The starting design is a nanobody that the model cannot place with confidence anywhere on its target, an NAD(+) ADP-ribosyltransferase from Rotaria (possibly a single domain of it). All structures and outcomes here come from a structural model and remain unverified predictions. Residues are numbered sequentially along each chain, without an antibody numbering scheme.

Target: MLGNVHVYCENNHVFDCMLNQTNVENNNNKFYLMQLLKGNDCKKYYVWLRWGRVGYNEQNNLEHFGCDLDEAKRFFCQKFSDKTKNDFYYRHTFTKYPGKYDYVQLDYNPSNECTFQDGLLS

Starting nanobody: QVQLVESGGGLVQPGGRLRLSCAASGFELYYWDMQWYRQSPGTERELVAAIEMFDGDTDYGDSVKGRFTISRDNAKTTVYLEMNSLKPEDTATYYCSARRRSRTYWGRGTQVTVSS

This is the structural model for those sequences.
């Protein structure tokens, strides 16, 4: 069922982010990937989470939100905040906090550019 | 019916140790954020420790960092709080809570008293 969804996008925010945490003193090298997904031809929303230690098997979970976009967005944004202490919408001014995940931001990362249009006229 | 039941509280001397348990029934903890809070008479509840049941990620209040450890069992049905180096100021009712999305459940609490 993975081929019938796309990453949700609105107002130049792509709801797809990569988080990591590296702490050599604790031998800690972890990742956390988050995506808000929308059904290609339906109003079904999901949040897909993948996490693990680098070099080990990863875990995942798919959260179902039915048609409730607002709840899916709140869940995604709350998870981002829980892991980083930052607001997803202000991730361009991201601050790294001790003991929290860091946000992986690439120079060409399209996180500020939407490549999909959700809710537009077809 | 959804329930959270705390146990393991009691009277202990300063410098002592206790282990609190929070057992859940009526729901699966795997998808939930679990917390321990505490409250003394005349004060507001304060966060003591938190654990995300998904990934085991933990967080602690500043006053207990290094002394308390939150953990979960392998089946993810019980959350523990191991309390070491207890001080009189740790005396409080300790509450377990479970949070997912907009829903929060609370246990009834267990009393911890640190006194000689």

The first candidate swaps Glu28Asp in the binder's CDR1 and Arg101Tyr in its CDR3, and comes out behind in the prediction. One swap shortens an acid, and the other replaces a positive charge with an aromatic ring. Neither design has a reliable pose, so contacts cannot explain the loss.

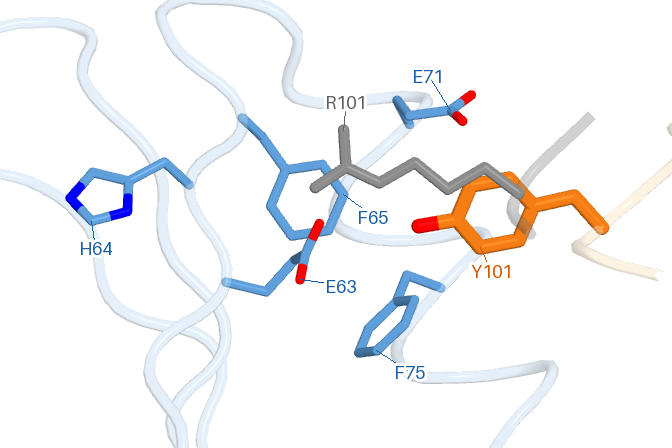
Arg101Tyr near target Glu63, Phe65 and Glu71, with the old side chain gray, the new one orange and target residues blue. Dashes in these pictures mark polar contacts in a single prediction; some don't hold up in repeat predictions, and the text doesn't count them.

Glu52Gln in CDR2, paired with Arg100Gln in CDR3, is expected to hurt. A negative and a positive side chain both become neutral amides, able to form hydrogen bonds but no salt bridges. The binder's placement stays uncertain.

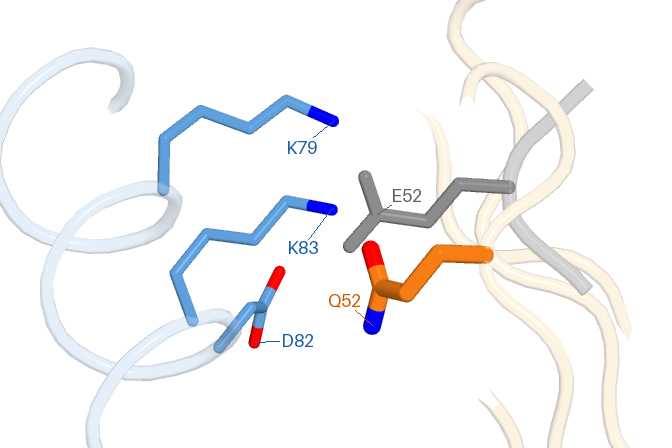
Glu52Gln with target Lys79, Asp82 and Lys83.

With Tyr31Phe in CDR1 and Asp55Tyr in CDR2, the design falls behind the start in the prediction. Removing a hydroxyl and trading an acid for a ring makes these loops more hydrophobic without settling them on the target.

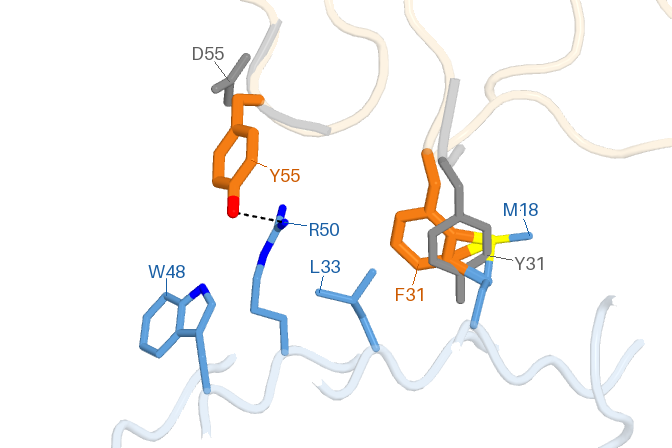
Asp55Tyr and Tyr31Phe, with the old binder overlaid on the new pose, and target Met18, Leu33, Trp48 and Arg50.

Trp32Tyr in CDR1 and Thr104Leu in CDR3 together make essentially no predicted difference. The smaller ring and the greasier side chain leave the pose unresolved, and neither is kept.

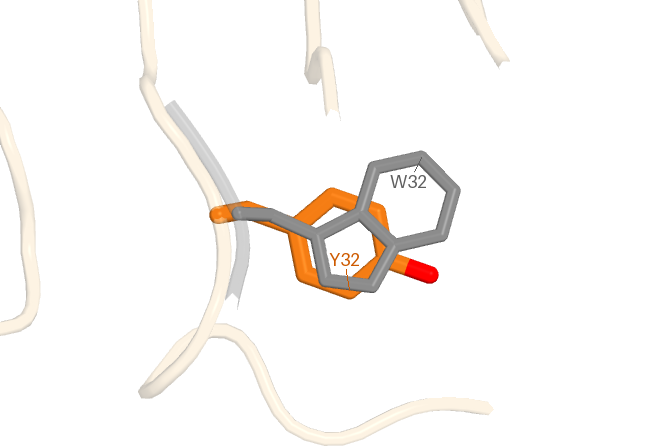
Trp32Tyr, with no target residue near enough to draw.

A candidate combining Glu52Met in CDR2 with Arg99Leu in CDR3 is expected to hurt. Both swaps give up a charge for a nonpolar side chain, which generally needs a surface to bury against, and no dependable interface appears.

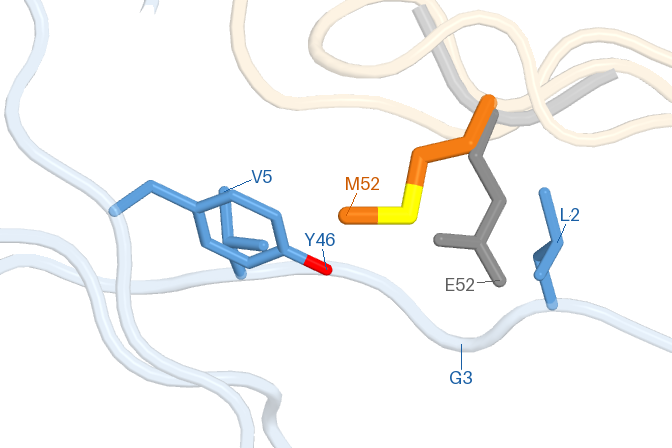
Glu52Met, with the old binder overlaid on the new pose, and target Leu2, Val5 and Tyr46.

Tyr30Phe in CDR1 with Arg101Tyr also comes out behind in the prediction. This pair removes a hydroxyl and a positive charge, and the model still cannot say where the binder belongs.

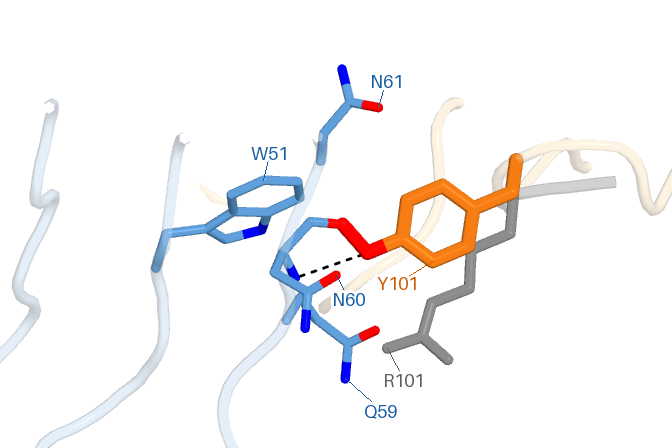
Arg101Tyr, with the old binder overlaid on the new pose, and target Trp51, Gln59 and Asn61.

Pairing Arg101Tyr with its CDR3 neighbor Ser102Leu is likewise expected to hurt, with no trustworthy pose. Tyr101 has now lost alongside three different partners, which casts suspicion on it without isolating its effect.

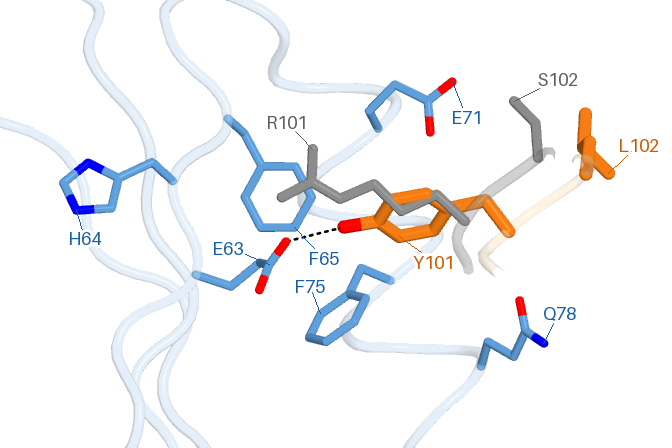
Arg101Tyr and Ser102Leu with target Glu63, Phe65, Phe75 and Gln78.

On its own, Asp55Phe puts the design behind in the prediction. Together with the earlier Tyr55 result, this suggests that this CDR2 position prefers a small acid to an aromatic ring, though there are no reliable contacts to show why.

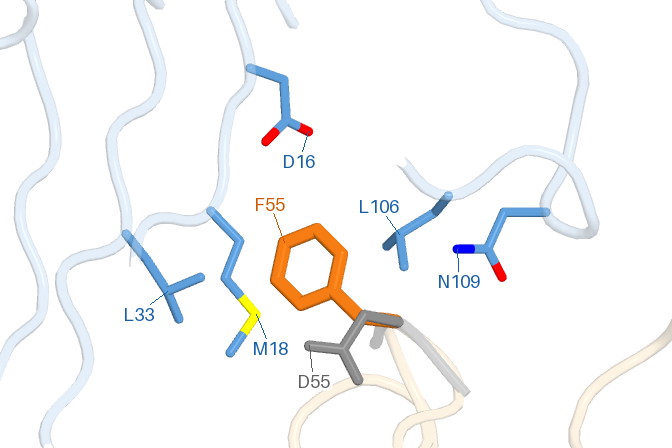
Asp55Phe, with the old binder overlaid on the new pose, and target Met18, Leu33 and Leu106.

Arg100Ile and Arg101Phe are together expected to hurt. They turn a positive stretch of CDR3 into a hydrophobic one, and the binder remains without a clear site.

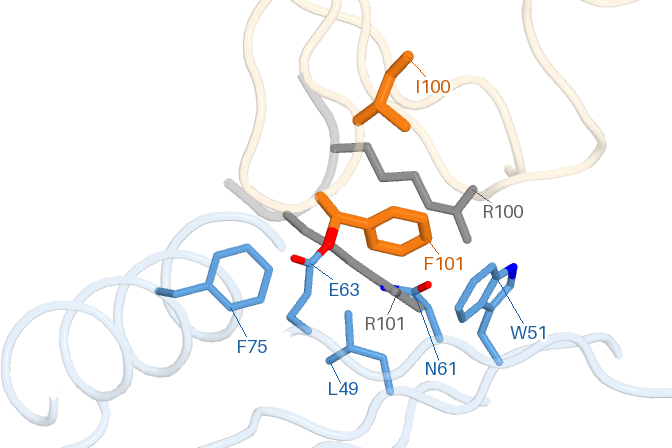
Arg101Phe and Arg100Ile, with the old binder overlaid on the new pose, and target Leu49, Trp51 and Phe75.

Arg101Lys, made alone, comes out behind in the prediction. Lysine keeps the charge but lacks arginine's flat guanidinium group, with its greater capacity for hydrogen bonding. Charge alone may therefore be insufficient here, although the pose is too uncertain to confirm it.

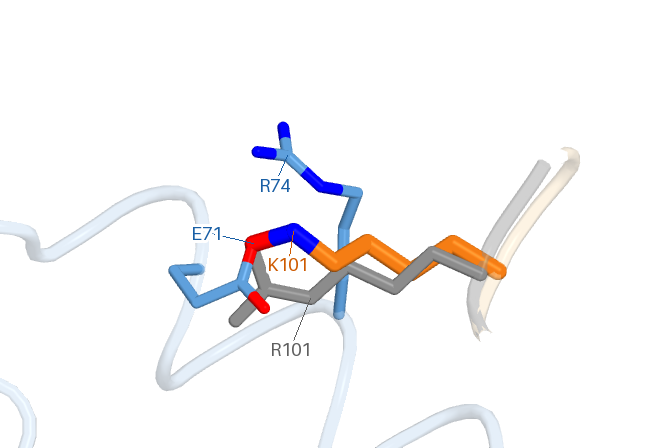
Arg101Lys, with the old binder overlaid on the new pose, and target Glu71 and Arg74.

In CDR2, Phe54Arg with Asp55Glu is expected to hurt. A hydrophobic ring gives way to a positive charge while the adjacent acid grows longer, and the placement is still unreliable.

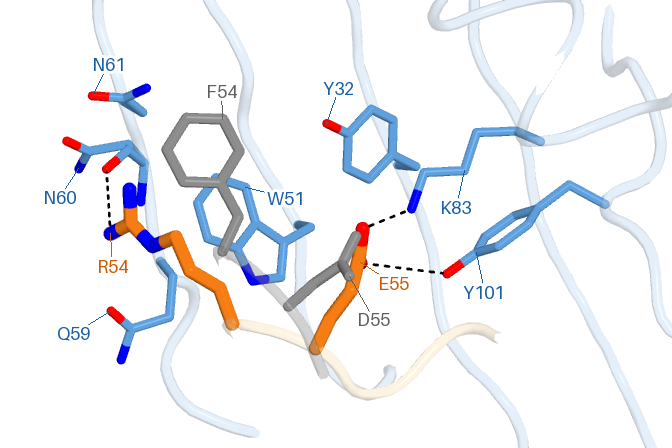
Phe54Arg and Asp55Glu with target Tyr32, Trp51, Asn61 and Lys83.

Trp32Tyr and Glu52Gln, tried together, trail the start in the prediction and yield no convincing pose. Tyr32 was part of a neutral pair earlier, whereas every candidate that removes the binder's Glu52 has lost. That hints that the acid is useful, though it is never changed alone.

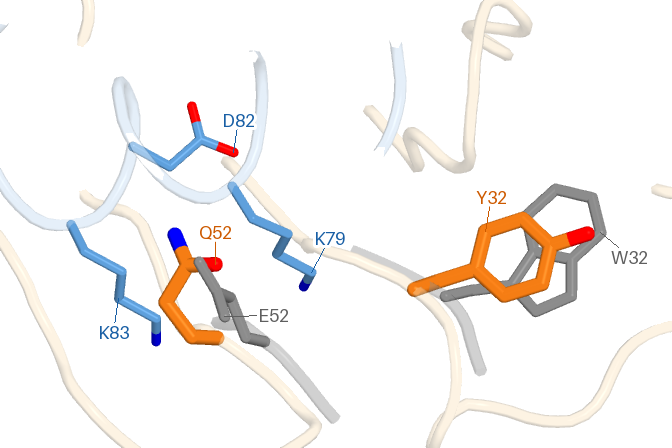
Glu52Gln and Trp32Tyr with target Lys79, Asp82 and Lys83.

Tyr31Ser in CDR1 with Phe54Trp in CDR2 comes out ahead in the prediction and becomes the best design so far. The binder now has a defined pose. Its Trp54 rests against target Leu49, Trp51, Asn61 and Glu63 on the strands and Phe75 on a helix, a partly hydrophobic patch that suits a broad ring. The binder's Ser31 only grazes target Glu63. The new ring may anchor the loop, or removing the bulky tyrosine may let it approach, but this pair cannot separate the two.

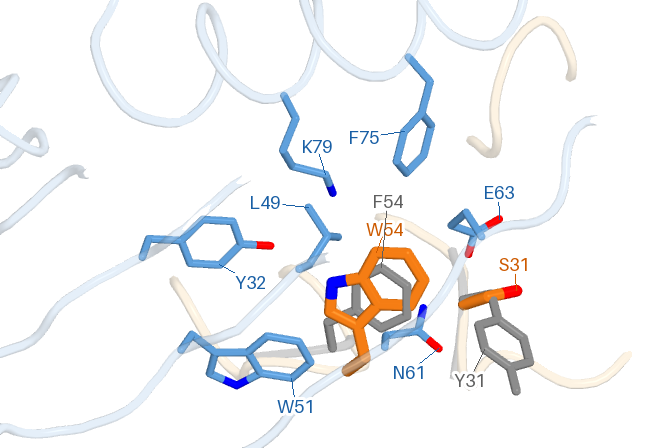
Phe54Trp and Tyr31Ser with target Leu49, Trp51, Asn61, Glu63 and Phe75.

Building on that design, Glu28Asp with Trp54Phe is expected to help greatly, and this becomes the best design so far. Binder residue 28 makes no lasting target contact in either form. The restored Phe54 covers less than tryptophan did, lying against target Trp51 and Asn61, while the binder's Met53 now meets target Phe75. The smaller ring may let CDR2 seat differently, but the contacts do not account for so large a gain. Tryptophan is evidently unnecessary for a defined pose, since this design differs from the start only by Asp28 and Ser31.

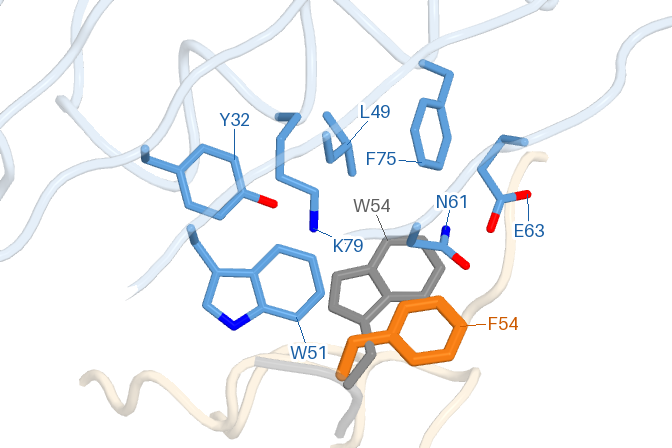
Trp54Phe with target Leu49, Trp51, Asn61 and Phe75.

Met53Gln, a single swap in CDR2, moves ahead in the prediction and is carried forward in the best design so far. Methionine lay against target Phe75. Glutamine keeps that contact, also presses against target Lys79 and forms a hydrogen bond to it. A side chain of similar length with a polar tip seems well matched to a spot where an aromatic ring adjoins a charge. The gain comes even though the binder's Glu52 loses its salt bridge to Lys79.

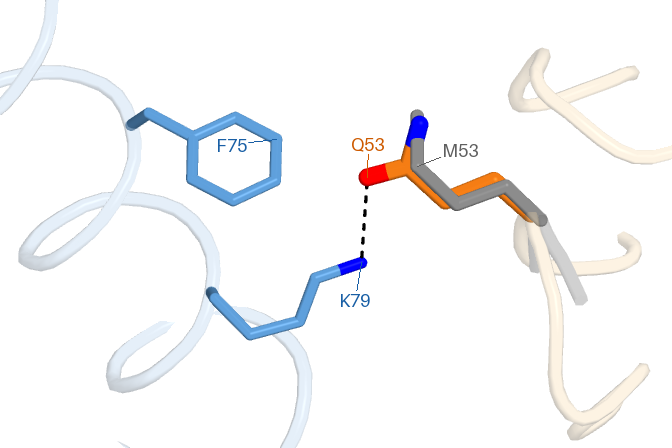
Met53Gln with target Phe75 and Lys79.

Phe54Leu with Arg101Phe is expected to hurt badly, and neither swap is kept. In the best design so far, the binder's Phe54 touches target Leu49, Trp51, Asn61 and Glu63, whereas leucine reaches only Trp51 and Asn61. The binder's Arg101 forms a salt bridge with target Glu63, hydrogen bonds to the backbone of His64 and lies along Phe65 and Glu71. Phenylalanine there contacts Glu63, Phe65, Glu71 and Phe75 but can make neither polar bond.

Elsewhere, the binder's Asp55 leaves target Tyr32. Binder Asp33 and Glu52 gain salt bridges to target Lys79, and binder Gln53 gains a hydrogen bond to target Glu63, yet these do not compensate. Thinner packing at 54 and lost bonds at 101 could both contribute.

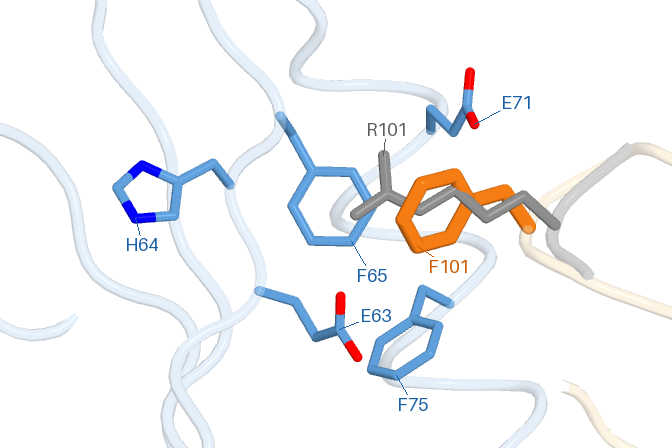
Arg101Phe with target Glu63, His64, Phe65, Glu71 and Phe75.

The CDR3 pair Arg99Phe and Arg100Lys comes out behind the best design so far in the prediction. The binder's Arg99 forms a salt bridge with target Asp82, while phenylalanine finds no steady partner. Its Arg100 bridges to target Glu63, which the shorter lysine only brushes. Binder Glu52 regains its bridge to target Lys79, but the lost pairings with the target's acids probably matter more. Neither swap can be blamed alone.

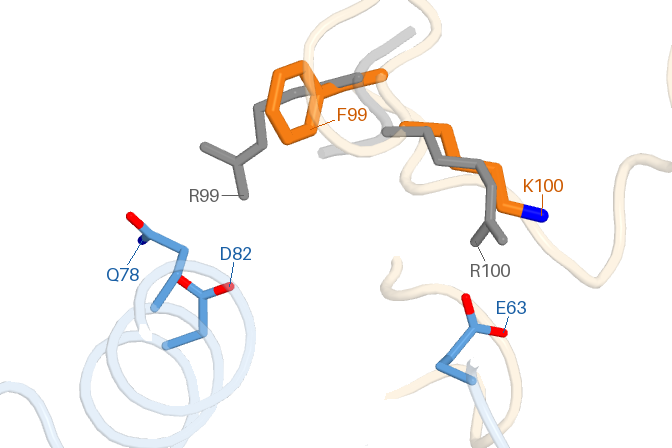
Arg99Phe and Arg100Lys with target Glu63, Gln78 and Asp82.

Arg101Asn by itself is expected to hurt and is set aside. The short, neutral asparagine keeps contact with target Glu71 but loses the salt bridge to Glu63, the backbone bond to His64 and the packing against Phe65. Arginine's combination of reach, charge and hydrogen bonding appears to be what matters, which also fits the losses in candidates carrying lysine, tyrosine or phenylalanine here.

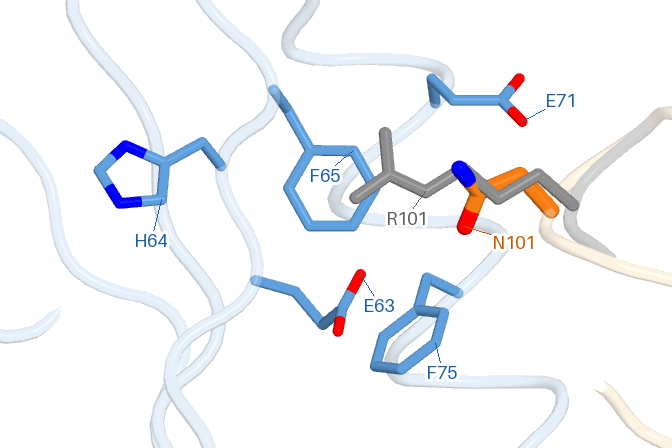
Arg101Asn with target Glu63, His64, Phe65 and Glu71.

The best design overall carries Glu28Asp, Tyr31Ser and Met53Gln. It comes out far ahead of the start in the prediction, and its interface is modelled with confidence.

Its sequence: QVQLVESGGGLVQPGGRLRLSCAASGFDLYSWDMQWYRQSPGTERELVAAIEQFDGDTDYGDSVKGRFTISRDNAKTTVYLEMNSLKPEDTATYYCSARRRSRTYWGRGTQVTVSS

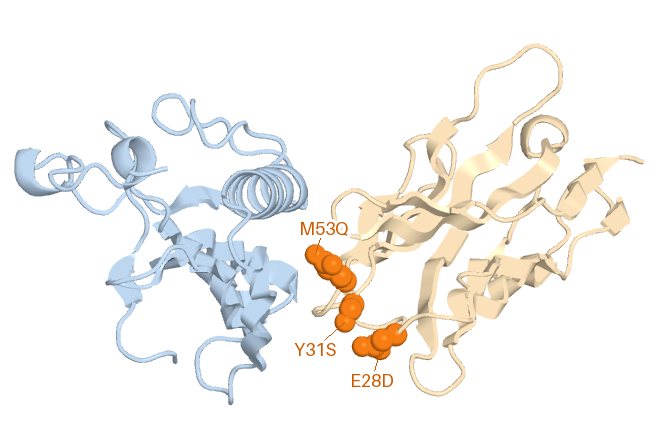
The whole final complex, with the target pale blue, the binder pale orange and side chains that differ from the start shown as orange spheres.

For this target, the predictions favor an aromatic contact surrounded by complementary charges. In CDR2, they favor phenylalanine at binder position 54, against target Leu49, Trp51, Asn61 and Glu63, and glutamine at 53, spanning target Phe75 and Lys79. The loop's acids meet the target's lysines: binder Glu52, Asp55 and Asp57 pair with Lys83, and binder Asp59 with Lys100. Asp55 also rests against target Tyr32 and Trp51. In CDR3, they favor arginines, with binder Arg99 reaching target Asp82, and Arg100 and Arg101 reaching target Glu63. Arg101, which also engages the target's His64 backbone, Phe65 and Glu71, has the strongest support, because both solo replacements lose.

Ser31 and Asp28 in the binder's CDR1 belong to the favored design, but their individual contributions are unresolved. The predictions argue against replacing the CDR3 arginines, putting an aromatic ring at 55 and, less directly, removing the acid at 52 or the ring at 54. Binder Asp33 and Glu52 both sit near the like-charged target Asp82, so further negative charge there is probably unwelcome, although that remains untested.